# Mutating a nanobody against a rhodanese domain-containing protein

The target is a rhodanese domain-containing protein from Pseudomonadota.

Target sequence: MGFKALLGRANTEIETISVDDAKDHLASKDVLFIDVRETQEVQNTGGLPGHVHVPRGFLEFIADPESPMHKPELSSGKRLVLYCASGGRSALAAKTLQDMGITDVCHIAGGYTAWVESGGPTE

Starting nanobody, numbered sequentially along the chain: EVQLVESGGGLVQPGGSLTLSCAASGFTFSIYAMAWYRQAPGKKRELVAFIRDDGFKGYMDSVKGRFTISRDNAKNSVYLQMNSLRAEDTAVYYCAAYGDGRSRSSWGQGTLVTVSS

This is the structural model for those sequences.
């Protein structure tokens, strides 16, 4: 099974929101933006205001409360809004979180690239 | 009932300044996040700035350094100080409140800002 098939499966099961919908969440304390890009990407471009950086390669270990790497923010009851550069990695990440039982999760269509093109705030 | 009333709009020359105000009622203002949006003719309404109840704030890139959002919880008010105004800042400006936290709950009716020589 290749990456297109994996993305196809993920996209049938996960919630995808638009950049405009994600902007409506910016001020919310009940939403947490999760940047799943690599560290260099975030250092080079910044991210969404108030984001928590969770590189895709560590996602399962950071999200699981039983892991010594766990970030408590991910188990706080907030809706998790994932993004990456263009939406591929975040779609797979959202599916992974759902499989782990973390169901109040969505990701941003078009990722950070679409966010910046729309003039979205960054930090 | 949530009510948001914007004021302070008007005609101003490029390079000028305005302060927008939004008076809020009908909810516990001190625990709500607030934002300013704007809508230019023929364009989508867009986020300009936001401020959470804990003071965390952010701005769209085109206004960063020129606009300042602030709030006064004693007066149930949010403000937008707009400096170095440009023609492209011309829009109807809307105050927004964020309710139970997942998305924006309410809009005001808007105040028109026109930047023209």
């Amino acid at each position: 099974m290749g990456f297109k098939a994996l993305l196809g499966r993920a996209n049938t099961e996960i919630e995808t929101i638009s950049v405009d919908d994600a902007k409506d969440h910016l001020a919310s304390k009940d939403v947490l933006f999760i940047d799943v890009r690599e560290t260099q990407e975030v250092q080079n471009t910044g991210g969404l205001p108030g984001h928590v950086h969770v590189p895709r390669g560590f996602l399962e270990f950071i999200a699981d409360p039983e892991s010594p790497m766990h970030k408590p923010e991910l188990s706080s009851g907030k809706r998790l809004v994932l993004y990456c550069a263009s939406g591929g990695r975040s779609a797979l990440a959202a599916k992974t979180l759902q499989d782990m039982g973390i169901t109040d999760v969505c990701h941003i269509a078009g990722g950070y690239t679409a966010w910046v093109e729309s003039g979205g705030p960054t930090e | 009932e949530v009510q948001l009333v914007e004021s302070g709009g008007g005609l101003v020359q490029p390079g000028g300044s305005l302060t927008l105000s939004c008076a809020a009622s009908g909810f516990t203002f001190s625990i709500y996040a607030m934002a300013w949006y704007r809508q230019a003719p023929g364009k989508k309404r867009e986020l300009v700035a936001f401020i959470r109840d804990d003071g965390f704030k952010g701005y769209m890139d085109s206004v960063k350094g020129r606009f300042t959002i602030s709030r006064d919880n004693a007066k149930n008010s949010v403000y937008l100080q707009m400096n170095s105004l440009r023609a492209e800042d011309t829009a109807v400006y809307y105050c927004a409140a964020y309710g139970d936290g997942r998305s924006r709950s309410s809009w005001g009716q808007g105040t028109l800002v026109t930047v023209s020589s």

All structures and binding changes here are computed predictions, not measurements.

## G101Y

Q: Is the G101Y variant predicted to lose affinity for the target?

A: No, it gains predicted affinity and becomes the parent, the design on which the next mutation is made. In the binder's CDR3 loop, G101 offers only a backbone hydrogen bond to target S28. Tyrosine instead lies against target H25, V31 and R79 and hydrogen bonds to R79. This broader contact probably outweighs the loss of binder R102's contacts with target H25 and R79.

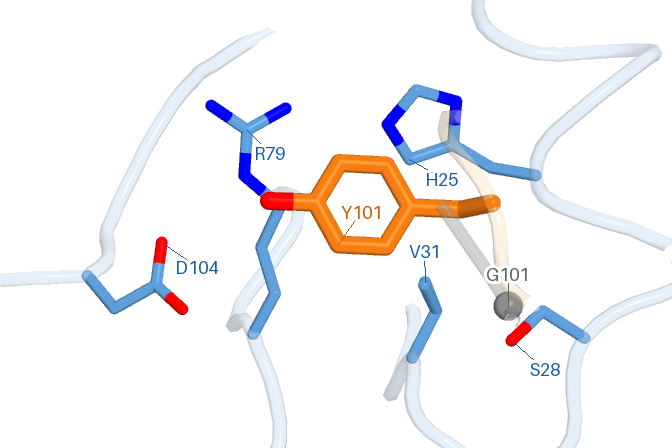
G101Y, with the old binder laid onto the new pose, shows the old residue in gray, the new in orange and target H25, S28, V31, R79 and D104 in blue. These views use one predicted model apiece and draw its polar contacts as dashes; a bond that most other predictions lack is treated as absent in the text.

## R52T

Q: If R52T is the only difference from the parent, does predicted binding remain the same?

A: No, it is predicted to fall sharply. R52, in CDR2, hydrogen bonds to the backbone of target L26 and rests along A27, S28 and K29. The variant cannot be placed reliably on the target, perhaps because threonine is too short to reach that backbone.

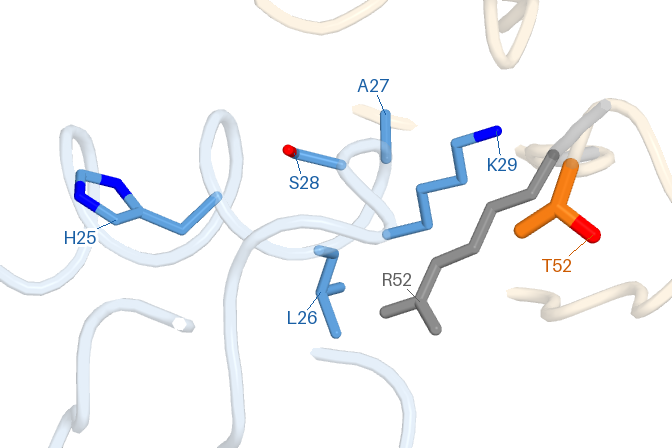
R52T is overlaid on the parent's pose beside target L26, A27, S28 and K29.

## Y101R

Q: How does the Y101R variant bind compared with the parent?

A: It is expected to bind far more weakly. Tyrosine's fit against target H25, V31 and R79 gives way to an uncertain complex. A positive charge next to target R79 is a plausible cause.

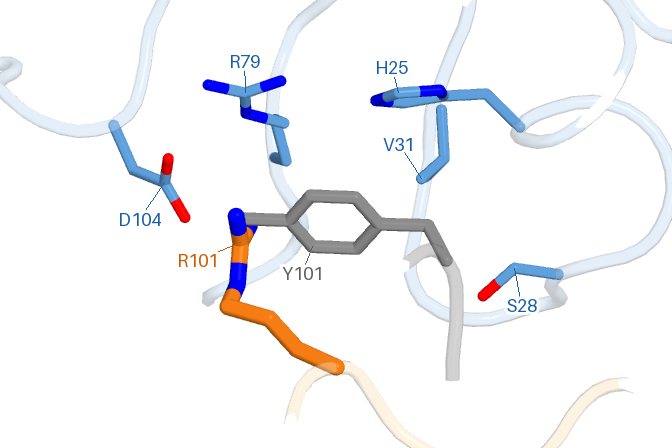
Y101R is overlaid on the parent's pose near target H25, V31 and R79.

## Y101H

Q: Does the Y101H variant lose affinity?

A: Yes, much of the predicted affinity is lost, and no dependable binding arrangement emerges. Histidine keeps a ring, but a smaller, more polar one that apparently cannot replace tyrosine against target H25, V31 and R79.

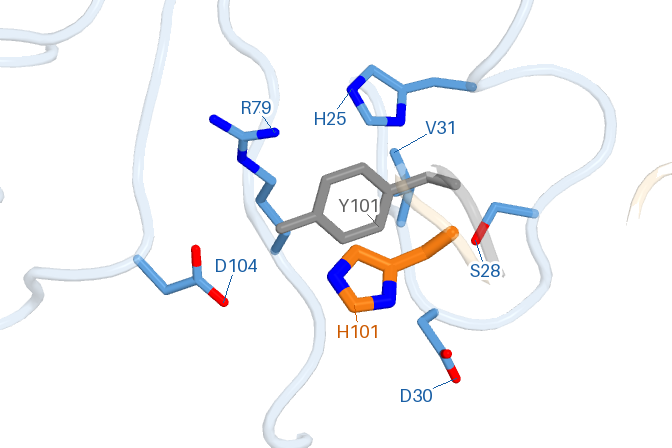
Y101H appears with target H25, D30, V31, R79 and D104.

## Y98K

Q: With Y98K as the only change, does binding stay the same?

A: No, modelled binding increases, and K98 is carried forward. In CDR3, Y98 touches target D24 and A27 and hydrogen bonds to D24, whereas lysine keeps only the A27 contact. Elsewhere some packing is lost, but the binder's framework engages, with M60 meeting target K23 and D61 forming a backbone hydrogen bond with target G119. The gain may come from this shift, since lysine forms no salt bridge to D24.

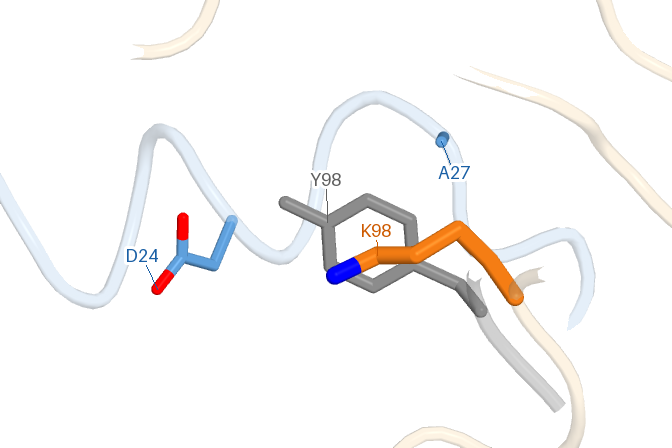
Y98K is shown beside target D24 and A27.

## R52S

Q: How does binding of the R52S variant compare with the parent's?

A: It is predicted to be much weaker. The parent's R52 hydrogen bonds to the backbone of target L26, while the serine variant has no convincing placement. As with threonine, a short hydroxyl side chain seems a poor substitute.

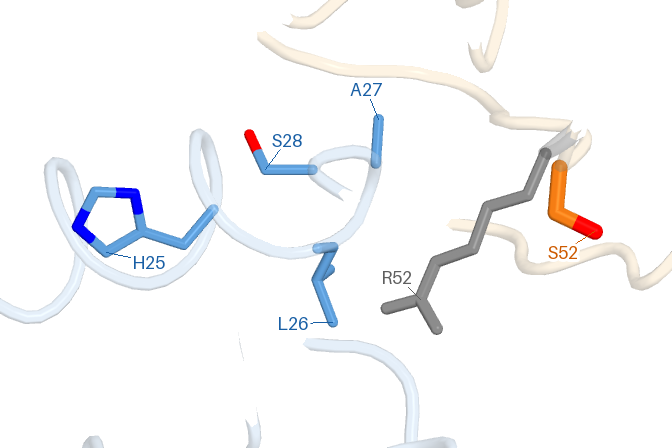
R52S is overlaid on the parent's pose with target H25, L26, A27 and S28.

## D100S

Q: Does D100S cost the binder affinity?

A: No, predicted affinity rises, and this variant becomes the parent. D100, in CDR3, holds a negative charge close to target D30. Serine is neutral and hydrogen bonds to that same aspartate, so the mutation probably turns a repulsion into an attraction.

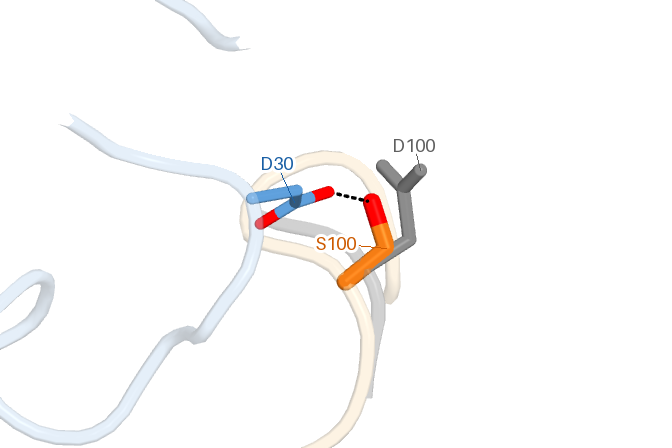
D100S is shown next to target D30.

## S105Y

Q: If only S105Y is introduced, is binding unchanged?

A: No, computed binding drops steeply. S105, in CDR3, has no lasting contact with the target. Tyrosine reaches target D24, but binder S100 loses its hydrogen bond to target D30, and binder K98 and D61 lose packing. The bulky ring may nudge the binder out of its better fit.

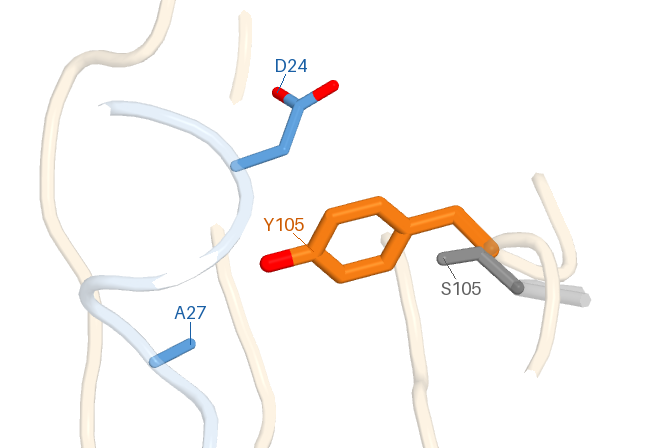
S105Y appears with target D24 and A27.

## Y101L

Q: How well does the Y101L variant bind relative to the parent?

A: It binds far more weakly in the prediction. Leucine retains tyrosine's packing against target H25, D30, V31 and R79. Missing are the hydrogen bond that Y101 makes to target D104 in this parent and the one from binder S100 to target D30. Covering this patch is apparently not enough without the polar contacts.

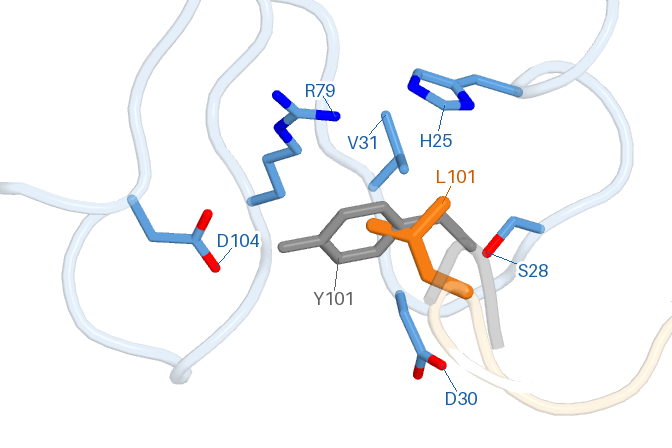
Y101L is shown among target H25, D30, V31, R79 and D104.

## G99P

Q: Does the G99P variant give up affinity?

A: Yes, predicted affinity falls. G99, in CDR3, only grazes target S28, and proline makes no persistent contact, so the contacts explain little. Proline may restrict a backbone shape that glycine allows.

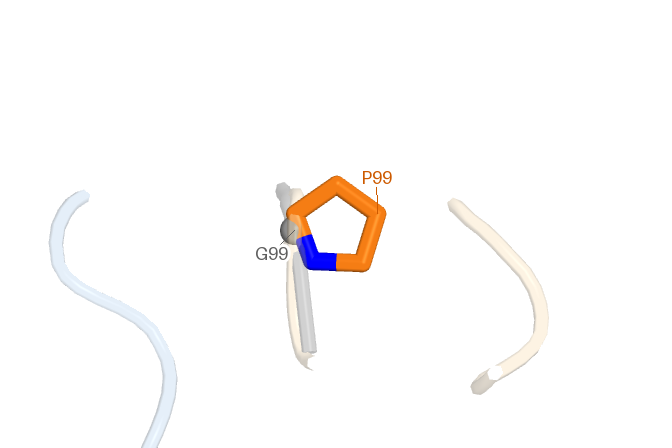
G99P is shown with no target residue close enough to draw.

## F56N

Q: If F56N alone separates variant from parent, does binding hold steady?

A: No, it is expected to decrease. F56, in CDR2, rests on target P49 and G50, and asparagine fails to maintain either contact. That loop surface seems to suit a nonpolar partner better than a small amide.

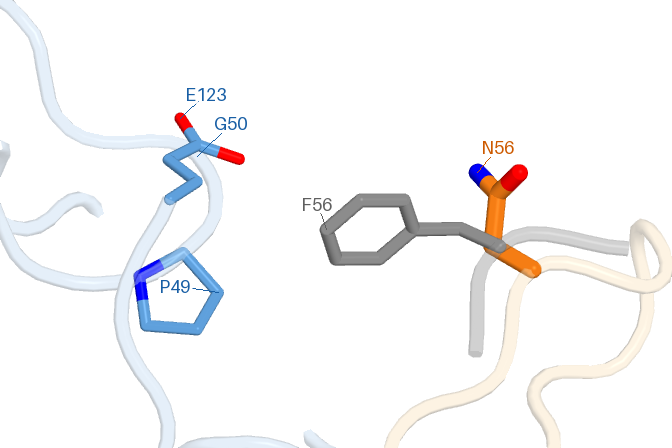
F56N appears with target P49, G50 and E123.

## F50M

Q: How does the F50M variant compare with the parent in binding?

A: Its modelled binding is weaker. At this CDR2 position, methionine touches target L26 and A27 just as phenylalanine does, but binder R52 loses its hydrogen bond to the L26 backbone. The rigid ring may help hold that arrangement together.

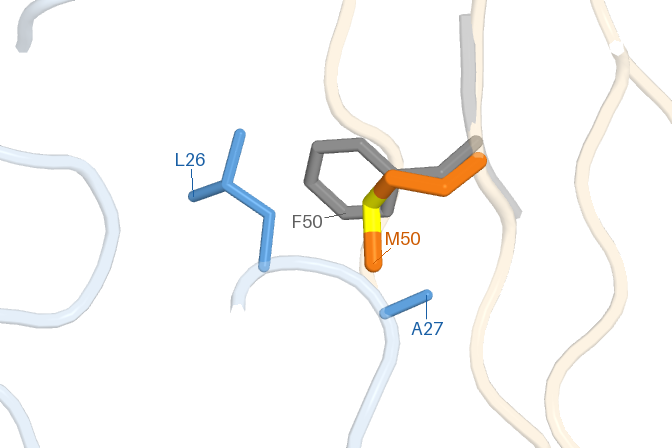
F50M is shown beside target L26 and A27.

## R52L

Q: Is affinity lost in the R52L variant?

A: Yes, the predicted loss is large, and the binder's position becomes uncertain. In this parent, R52 hydrogen bonds to the backbone of target L26 and A27, which leucine's side chain cannot do. Together with threonine and serine, this suggests that the site needs both arginine's reach and its hydrogen bond donors.

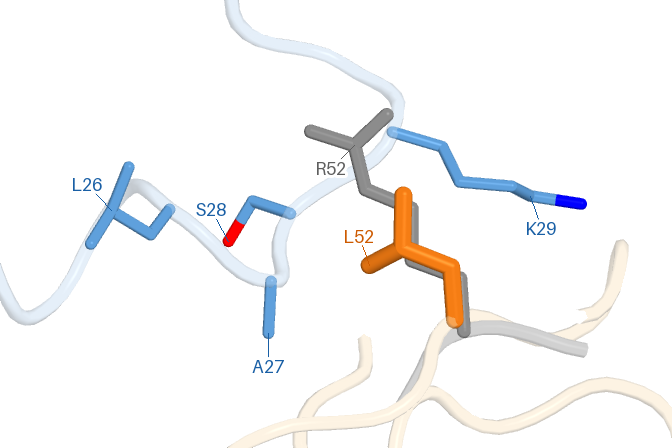
R52L is overlaid on the parent's pose near target L26, A27, S28 and K29.

## K98F

Q: With K98F as the sole difference, does binding remain the same?

A: No, predicted binding decreases greatly. Phenylalanine keeps lysine's contact with target A27 and adds D24, but binder S100 and Y101 lose their hydrogen bonds to target D30, and binder R102 comes close to the like-charged target R79. Tyrosine also fares worse than lysine here, so an aromatic ring may seat CDR3 less favorably.

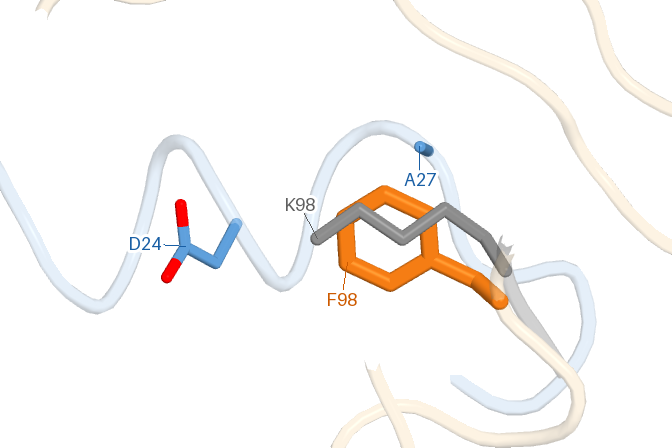
K98F appears beside target D24 and A27.

## D53F

Q: How does the D53F variant bind next to its parent?

A: It is computed to bind much more weakly. D53, in CDR2, forms a salt bridge with target K29. Phenylalanine still touches that lysine, but nonpolar contact apparently cannot make up for the lost charge pairing.

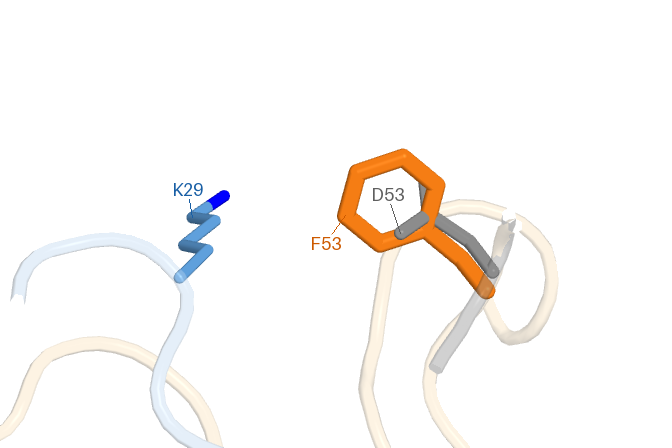
D53F is shown with target K29.

## A33L

Q: Does the A33L variant lose affinity for the target?

A: Yes, predicted affinity falls a long way. A33, in CDR1, sits against target A27, and with leucine no trustworthy complex is found. There is probably too little room for the larger side chain.

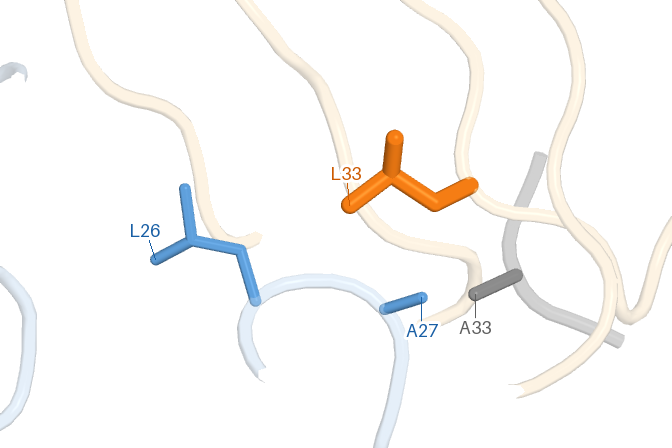
A33L appears near target L26 and A27.

## F56L

Q: If F56L is the only mutation, does binding stay as it is?

A: No, it is predicted to increase, and L56 joins the parent. Unlike asparagine, leucine preserves the contacts with target P49 and G50. Binder F50 now reaches P49 too, although binder Y101 loses its packing against target D30. A smaller side chain that is still hydrophobic may let CDR2 settle more snugly.

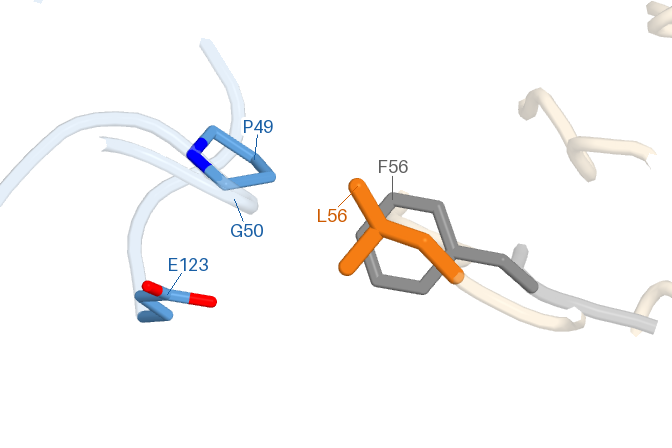
F56L is shown with target P49, G50 and E123.

## Y101M

Q: How does the Y101M variant bind compared with the parent?

A: Its expected binding is far weaker. Methionine still lies against target H25, V31 and R79 and adds a backbone hydrogen bond to S28. Like leucine, however, it loses the hydrogen bond to target D104, and binder S100 lets go of target D30. Tyrosine's combination of ring and hydroxyl again seems to matter.

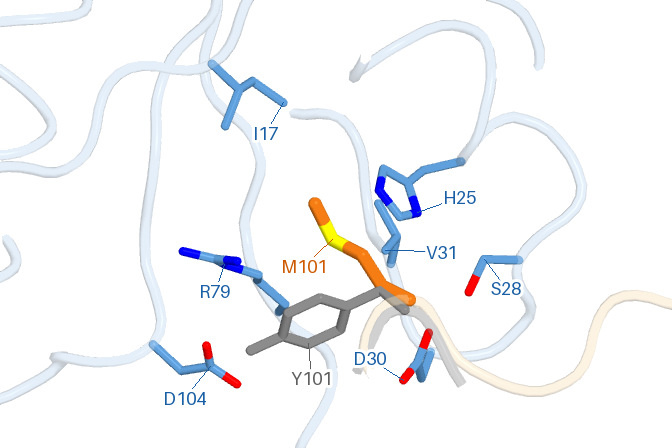
Y101M appears among target H25, S28, D30, V31, R79 and D104.

## A33G

Q: Does A33G reduce affinity for the target?

A: No, predicted affinity improves, and G33 is kept. Alanine presses against target A27, while glycine hardly brushes it, and no new contact accounts for the gain. Given the result with leucine, extra room is a reasonable explanation.

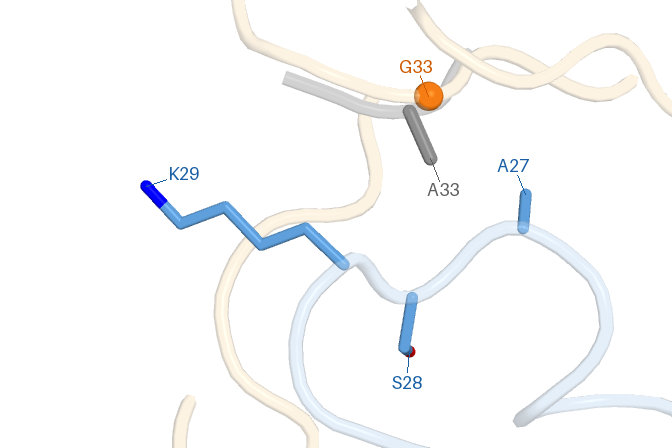
A33G is shown beside target A27, S28 and K29.

## The resulting design

The best design carries A33G, F56L, Y98K, D100S and G101Y. Its interface is modelled with confidence, and it is predicted to bind far better than the starting nanobody.

Final sequence: EVQLVESGGGLVQPGGSLTLSCAASGFTFSIYGMAWYRQAPGKKRELVAFIRDDGLKGYMDSVKGRFTISRDNAKNSVYLQMNSLRAEDTAVYYCAAKGSYRSRSSWGQGTLVTVSS

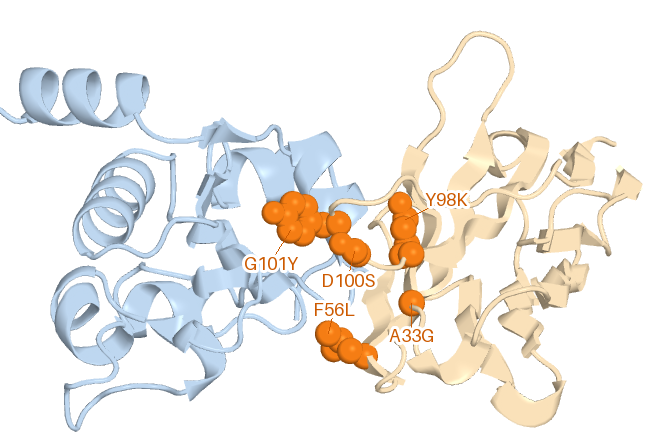
The whole final complex shows the target in pale blue, the binder in pale orange and the mutated side chains as orange spheres.

## What this target wants from a binder

In CDR3, the predictions favor tyrosine at binder position 101, covering target H25, V31 and R79 while hydrogen bonding to D104. They also favor a neutral hydrogen bond donor, serine, at 100 opposite target D30, glycine over proline at 99, and lysine over an aromatic ring at 98.

In CDR2, they favor R52 for reaching the target backbone at L26, D53 for pairing with target K29, and hydrophobic F50 and L56 around target P49. In CDR1, position 33 does best with the smallest residue, leaving space for target A27.

The predictions argue against a negative charge beside target D30, bulk at binder positions 33 and 105, and a small polar residue at 56. They also discourage trading a hydrogen bond or salt bridge at binder positions 52, 53 or 101 for nonpolar contact alone.